# Designing a minibinder against a cupin domain-containing protein from Longimicrobium sp.

Target sequence: MKRLSADPPAARAERPSTAVLHDEANVRVIAFHLLPGQQVPPHHSAGTVLVHVVSGTGTLRGDGAEETLGPGESAVYAPGETHSIQCGEGGPLHFLAIISPRPG

Starting binder sequence: DELFEEIKAKALAFYVKVGNKEIRFYNAQEDIRKIFLKIARLLRKYPNATFDVEPYGEDVTPEEAERIKKEFKRKLKKYQ

Predicted starting complex, target first:
């Protein structure tokens, strides 16, 4: 059993912050920390991507869908589904991206 | 070009810092060849500008981004 950090990476004023918490063949876990005005722009992954919001509010976009998620809420992106995540205006967004299988 | 084809499959952010301002390009939003030419023009116009590359999606590791940054920087220097 491996305990992962509950703390977000330190926020950056000019760029989203990320930290790879775990990386193996079956799963990659990345922590993201965004400030208002920041986003993860549209992109896709070769794997299934689970996004779990730890704190703050984010607008998540997928194929034909848009959802606003708060703490404890999650969304799943299919392989190849274009997705983006926008930090809400009310404060910092901390979320986990869990990708399975690991790309590459 | 093999580097440009590799970049097309990856979510990478390209940064040019000019003074206190940072200009950002995302390869998933704009053709990488156009990004390359825009960055080349910025670095020619502003000799003290700096260049950086980071992953912004799930599929690229920081180590892969660092390798791509070095190769992209070499290509920019040859273009000048």
């Amino acid at each position: 059993m491996k305990r992962l950090s509950a703390d977000p990476p330190a926020a950056r004023a000019e760029r989203p912050s990320t930290a790879v918490l775990h990386d193996e063949a079956n799963v990659r876990v990345i922590a993201f920390h965004l400030l208002p005005g920041q986003q993860v722009p549209p992109h896709h992954s070769a794997g299934t991507v689970l996004v779990h919001v730890v704190s703050g509010t984010g607008t998540l976009r997928g194929d034909g869908a848009e959802e606003t998620l708060g703490p404890g809420e999650s969304a799943v992106y299919a392989p190849g589904e274009t997705h983006s995540i926008q930090c809400g205006e009310g404060g910092p967004l901390h979320f986990l991206a869990i990708i399975s299988p690991r790309p590459g | 070009d093999e580097l440009f084809e590799e970049i097309k499959a990856k979510a990478l952010a390209f940064y040019v810092k000019v003074g206190n301002k940072e200009i950002r390009f995302y390869n998933a939003q704009e053709d990488i060849r156009k990004i390359f030419l825009k960055i080349a023009r910025l670095l020619r116009k502003y000799p003290n500008a700096t260049f950086d590359v980071e992953p912004y999606g799930e599929d690229v590791t920081p180590e892969e981004a660092e390798r791509i940054k070095k190769e992209f920087k070499r290509k920019l220097k040859k273009y000048q």

All structures and binding effects described here are predicted by computation, and none has been measured.

## 1. Asp59Gly

The Asp59Gly candidate is predicted to be affinity-lowering. In a binder loop, Asp59 hydrogen-bonds to the target's Ser45 and the backbone of Ala46, and rests against Ser45 and Pro103. Glycine gives up these contacts and forms a backbone hydrogen bond to target Arg28. Removing the side chain and making the loop more flexible may both contribute to the loss. The starting binder remains the parent sequence, the best design so far, on which the next candidate is built.

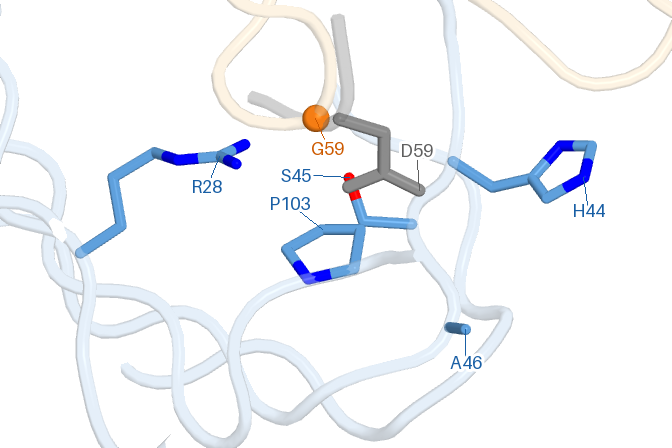
Asp59Gly with target Arg28, His44, Ser45, Ala46 and Pro103; in the close-ups, old side chains are gray, new ones orange and target residues blue. Dashes in these pictures mark polar contacts in a single prediction; the text counts only contacts that most of the models share.

## 2. Ala9Gly

The predicted binding outlook for Ala9Gly is positive. Neither residue makes lasting contact with the target from this loop position. Elsewhere, the binder's Glu58 gains a hydrogen bond to target Ser45, while Asp59 lets go of Ser45 and Ala46. Glycine may allow a more favorable backbone shape, but the contacts do not clearly explain the gain. Ala9Gly enters the parent sequence.

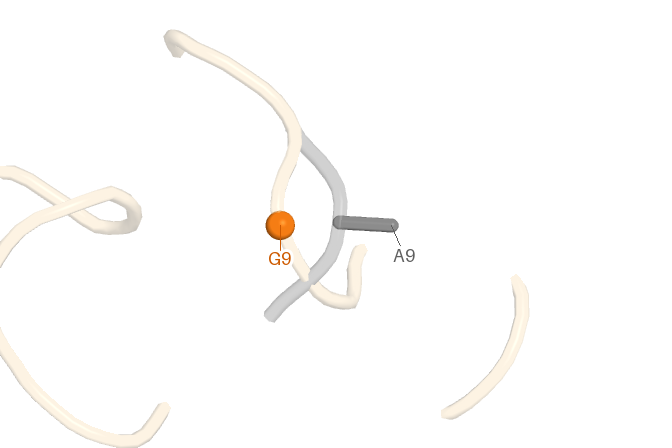
Ala9Gly, with no target residue near enough to be drawn.

## 3. Glu22Tyr and Glu58Leu

With Glu22Tyr and Glu58Leu, affinity is estimated to be far lower than that of the parent sequence, and the binder cannot be placed reliably on the target. Glu22, in the binder's second strand, forms a salt bridge with target Arg15. Glu58 hydrogen-bonds to the target's His43, Ser45 and His83 while lying against Ile30, Val49 and Ile99. The pair removes a carboxylate from each site, so either substitution could be responsible. Both are discarded.

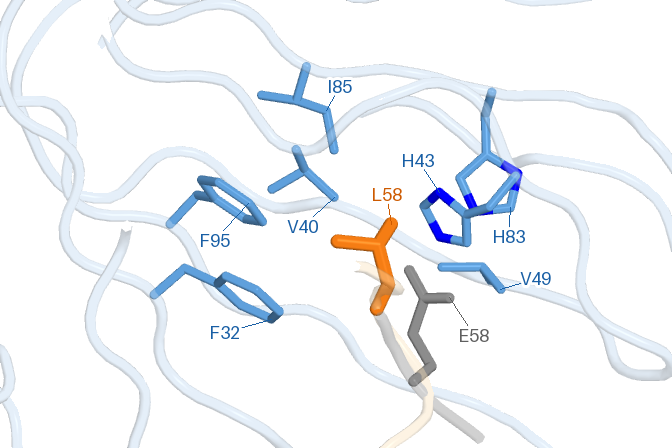
Glu58Leu among target residues including Phe32, Val40, His43, Val49 and His83.

## 4. Tyr26Ile

The Tyr26Ile candidate is expected to lose affinity. Tyr26, in the binder's second strand, lies against target Pro41, whereas isoleucine only grazes it. The binder's Ala28 also loses contact with target His43. A flat aromatic ring pairs well with a proline ring, and the shorter, branched side chain probably cannot cover the same surface. Tyr26 is retained.

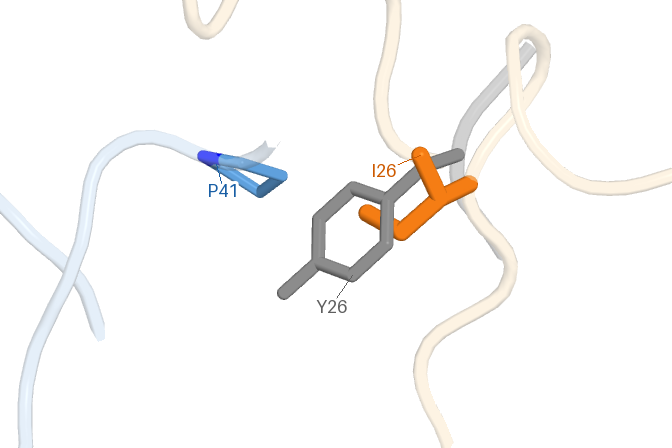
Tyr26Ile beside target Pro41.

## 5. Ala28Ile and Glu58Pro

The binder with Ala28Ile and Glu58Pro is predicted to bind much less tightly than the parent sequence. Ile28 touches target His43, as alanine does. Pro58 keeps the backbone hydrogen bond to target Arg28 and meets Val49, Ala97 and Ile99, but loses the hydrogen bonds to His43, Ser45 and His83. Nonpolar contact seems a poor replacement for these bonds, although a cost from Ile28 cannot be excluded. Neither substitution is kept.

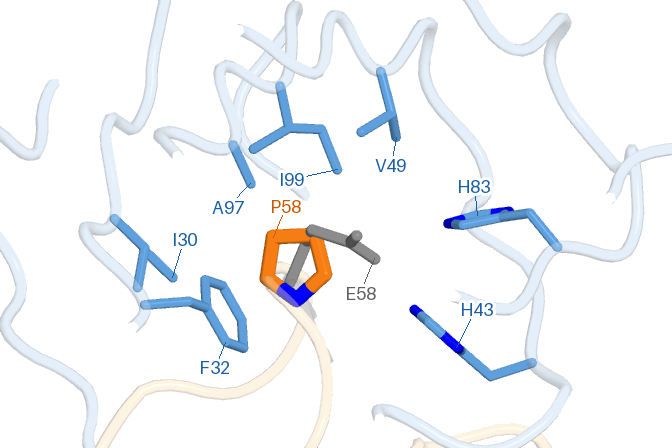
Glu58Pro among target residues including His43, Val49, His83, Ala97 and Ile99.

## 6. Asp59Gly with Gly9 present

Here Asp59Gly is examined in the parent sequence carrying Gly9. Predicted binding is diminished by it. In this background Asp59 only rests against target Pro103. Glycine again trades side-chain contact for a backbone bond to target Arg28, and the binder's Glu58 slips away from target Ile30 and His83. The repeated loss points to packing or loop support, since Asp59 has no steady hydrogen bonds to the target to lose here. Aspartate stays.

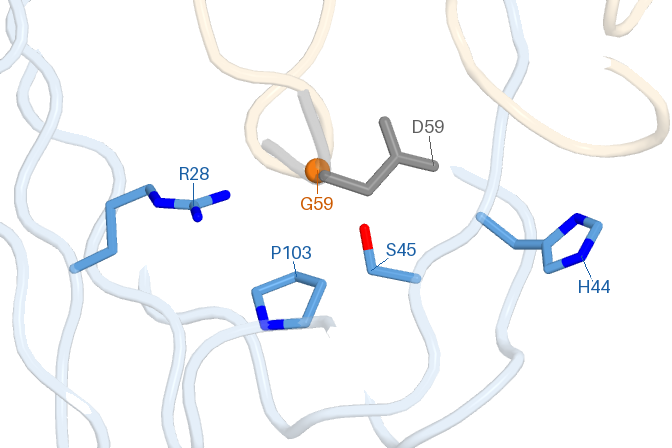
Asp59Gly with target Arg28, His44, Ser45 and Pro103.

## 7. Thr61Leu

Thr61Leu is predicted to be affinity-enhancing. Thr61, in the loop before the binder's third helix, only brushes the target's Asp23 and Arg28. Leucine reaches farther and settles against Val20 and Arg28, whose long side chain offers nonpolar surface despite its charged tip. This added packing probably accounts for the gain. Nearby, the binder's Asp59 takes over the Ser45 hydrogen bond from Glu58 and adds a backbone bond to Arg28. Leu61 joins Gly9 in the parent sequence.

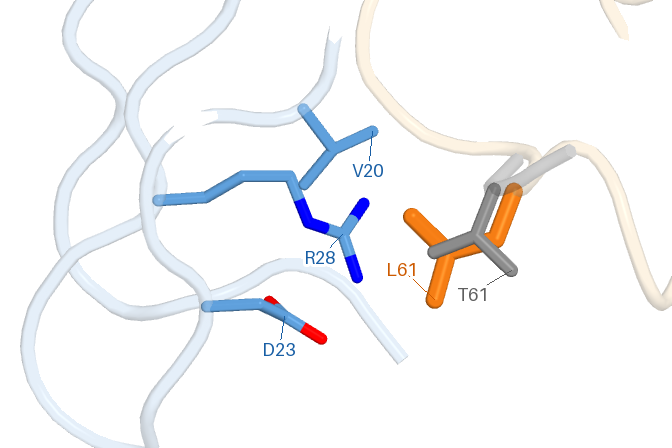
Thr61Leu with target Val20, Asp23 and Arg28.

## 8. Glu54Trp

For Glu54Trp, the computed binding outlook is strongly negative. From the binder's third strand, Glu54 forms salt bridges with the target's Arg12 and Arg15. Tryptophan lies against both arginines but cannot balance their charge, and the binder's Glu58 and Asp59 also lose some contacts. This positive patch appears to need an acidic partner more than a large surface. Glu54 is kept.

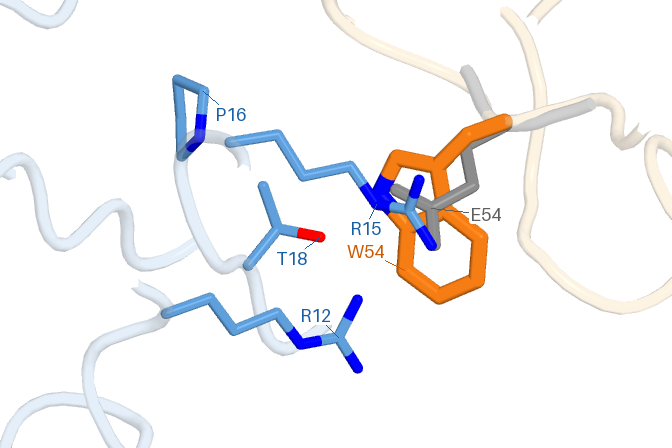
Glu54Trp with target Arg12, Arg15, Pro16 and Thr18.

## 9. Asn20Asp

The Asn20Asp candidate's affinity is estimated to be close to that of the parent sequence. Neither side chain engages the target from this binder loop, so the added charge has no steady partner there. The hydrogen bond to target Ser45 passes from the binder's Asp59 back to Glu58 without evident cost. The substitution is not adopted.

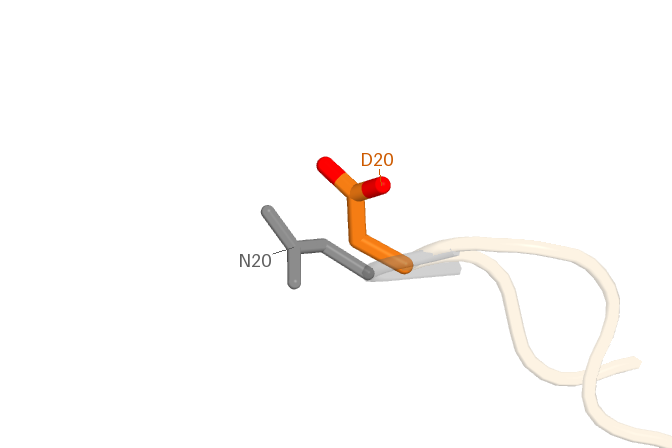
Asn20Asp, with no target residue in drawing range.

## 10. Val18Ile

Val18Ile is expected to keep roughly the affinity of the parent sequence. This conservative substitution in the binder's first strand makes no lasting target contact, just as valine makes none. The binder's Asp59 loses its bonds to target Arg28 and Ser45, which suggests that they are not essential. Val18 remains.

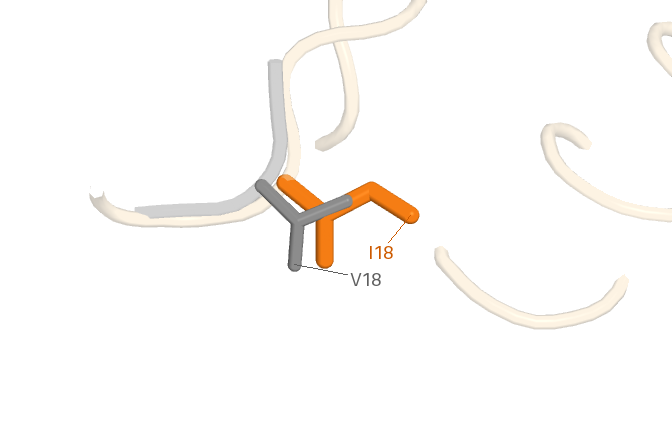
Val18Ile, with no target residue close enough to show.

## 11. Glu22Gln and Asp52Glu

With Glu22Gln and Asp52Glu, the binder is predicted to bind less tightly than the parent sequence. Gln22 removes a like-charge encounter with target Glu14, but reduces the salt bridge with target Arg15 to a hydrogen bond. Glu52, in the binder's third strand, preserves aspartate's salt bridge to Arg15. The lost charge pair is a plausible cause, though the longer side chain at position 52 may also fit less well. Both are dropped.

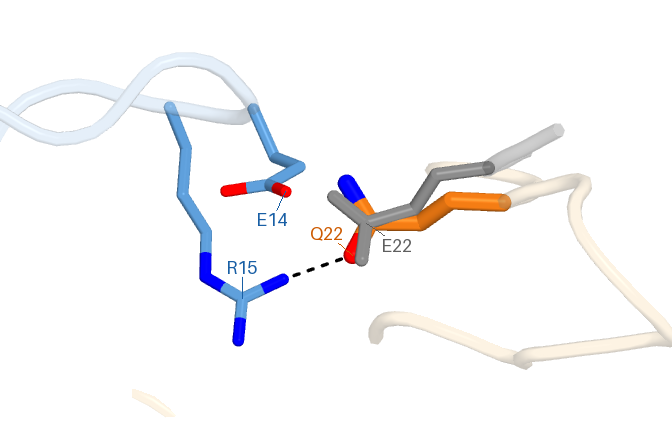
Glu22Gln with target Glu14 and Arg15.

## 12. Tyr79Leu

The next candidate carries Tyr79Leu, which leaves predicted binding essentially unaffected. The position lies at the end of the binder's third helix, where neither residue has steady contact with the target. Some contacts of the binder's Glu58 and Asp59 lapse without apparent penalty. The parent sequence keeps tyrosine.

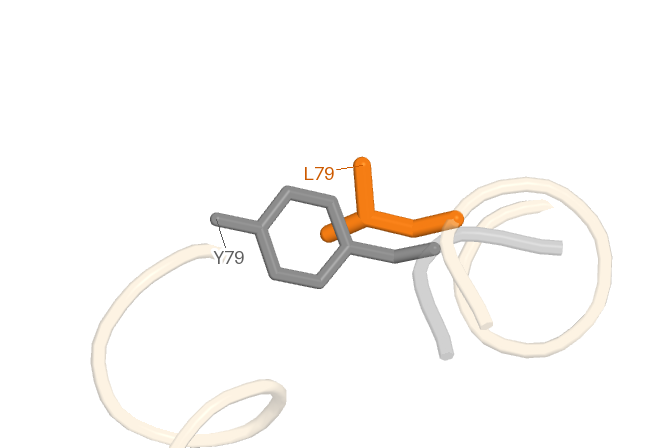
Tyr79Leu, with no target residue nearby to draw.

## 13. Val60Ile

Val60Ile is predicted to be affinity-preserving. Although this binder loop position adjoins Leu61, valine and isoleucine alike only skim target Arg28. The extra carbon apparently finds no further surface to cover, and Val60 stays.

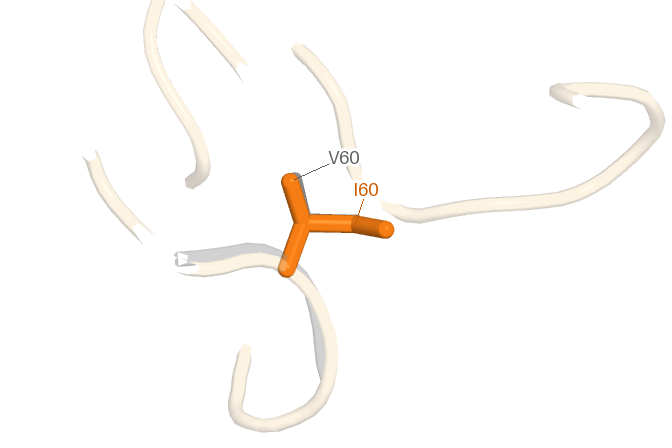
Val60Ile, with no target residue within drawing distance.

## 14. Arg44Lys

The predicted binding outlook for Arg44Lys is neutral. The substitution conserves a positive charge in the binder's second helix, and neither residue contacts the target consistently. The parent sequence is unchanged.

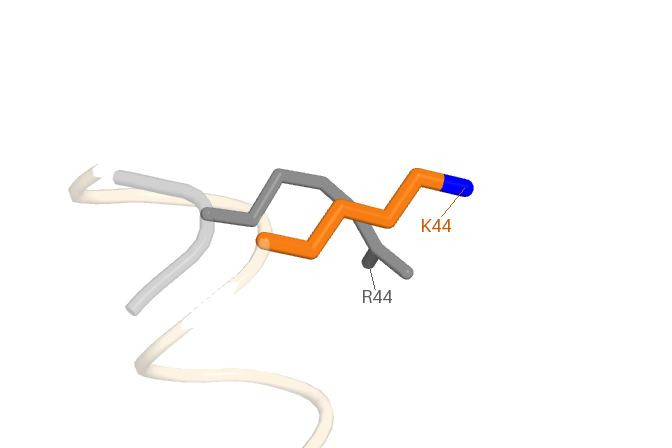
Arg44Lys, with no target residue near enough to appear.

## 15. Arg24Lys and Tyr79Leu

With Arg24Lys and Tyr79Leu, estimated affinity is similar to that of the parent sequence. In the binder's second strand, lysine reproduces arginine's hydrogen bond to the backbone of target Glu14, so either long, basic donor seems adequate. Leu79 again makes no steady target contact. Neither substitution is carried forward.

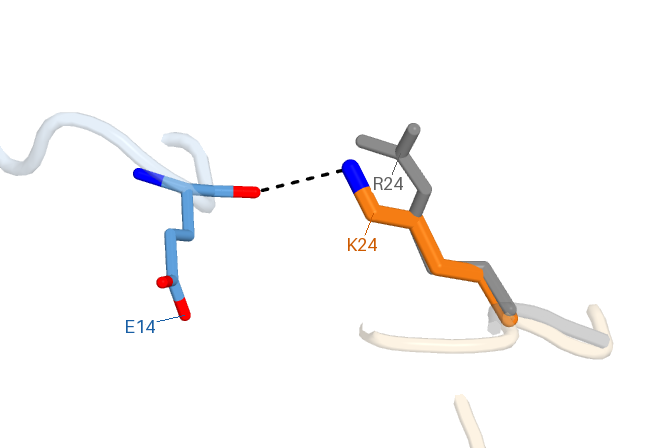
Arg24Lys beside target Glu14.

## 16. Tyr15Lys

The Tyr15Lys candidate is expected to lose a great deal of affinity, and its position on the target becomes uncertain. Tyr15, in the binder's first strand, lies against target Arg15, and aromatic rings are good partners for arginine. Lysine removes the ring and would bring a positive charge close to another, either of which could disrupt the site. Tyr15 is retained.

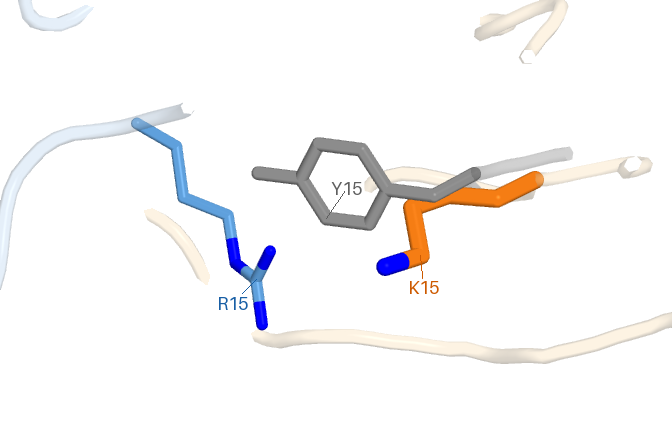
Tyr15Lys beside target Arg15.

## 17. Tyr26Pro

The binder with Tyr26Pro is predicted to bind far more weakly than the parent sequence. Proline loses tyrosine's contact with target Pro41, and the binder's Ala28 again leaves target His43. Proline also lacks the backbone hydrogen used in strand pairing, so distortion of the strand may explain why it fares worse than isoleucine. Tyr26 stays.

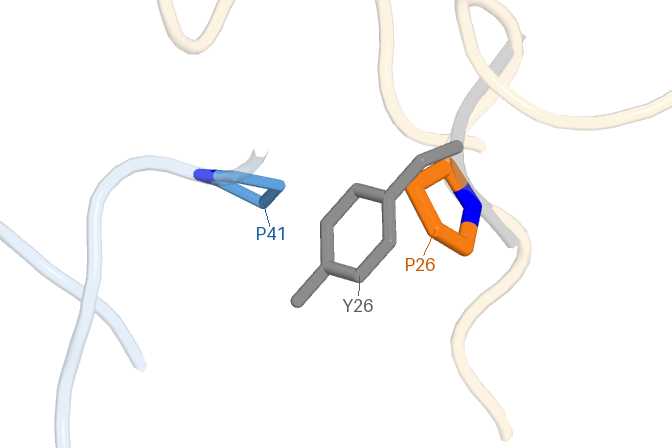
Tyr26Pro beside target Pro41.

## 18. Asn27Ser and Glu71Arg

Here Asn27Ser and Glu71Arg are examined together. Predicted binding is enhanced by the pair. Position 27 lies in a binder loop and position 71 in the third helix, and neither holds a target contact before or after substitution. The contacts therefore leave the gain unexplained, and neither substitution can be credited alone. Both enter the parent sequence.

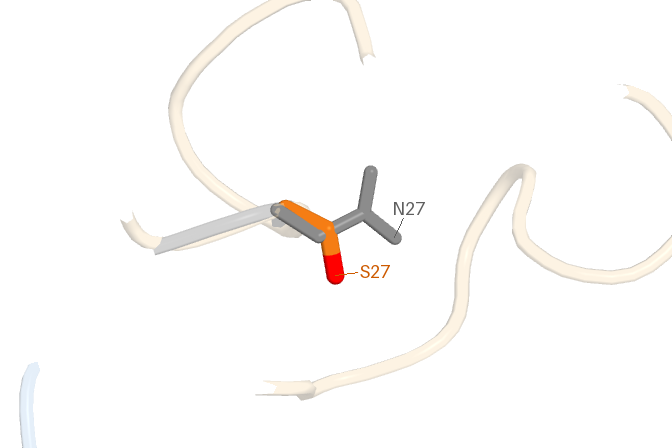
Asn27Ser, with no target residue close enough to be drawn.

## The resulting design

The best design carries Ala9Gly, Asn27Ser, Thr61Leu and Glu71Arg. It is predicted to bind far better than the starting binder, and its interface is modelled with confidence. Of the new residues, only Leu61 contacts the target steadily, and in this model it does so at Arg28 alone.

Final binder sequence: DELFEEIKGKALAFYVKVGNKEIRFYSAQEDIRKIFLKIARLLRKYPNATFDVEPYGEDVLPEEAERIKKRFKRKLKKYQ

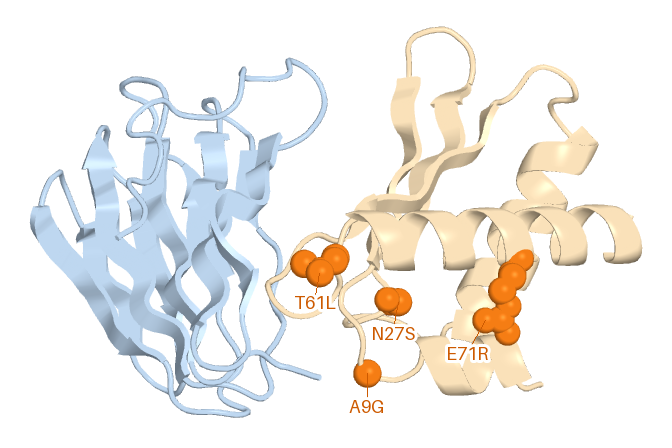
The whole final complex, with the target pale blue, the binder pale orange and side chains that differ from the start as orange spheres.

## What the predictions favor for this target

Around the target's Arg12 and Arg15, the predictions favor acidic side chains supported by an aromatic ring. The binder's Glu54 pairs with both arginines, Glu22 and Asp52 pair with Arg15, and Tyr15 lies against Arg15. Nearby, arginine or lysine at binder position 24 can bond to the backbone of target Glu14.

Along the target's loop from Pro41 to His43, tyrosine is favored at binder position 26. The binder's Ala11, Ala28, Gln29 and Tyr56 also contact this stretch, though none is varied alone. Glutamate at binder position 58 suits a site where the polar His43 and His83 adjoin the nonpolar Val49 and Ile99, but this evidence comes from paired substitutions. Aspartate is preferred to glycine at binder position 59, and leucine to threonine at position 61, beside target Arg28.

The predictions argue against removing negative charge or adding positive charge at target Arg15, replacing the binder's Tyr26 with isoleucine or proline, and making position 58 nonpolar. Substitutions outside the interface are mostly neutral, and those that help do so for reasons the contacts do not reveal.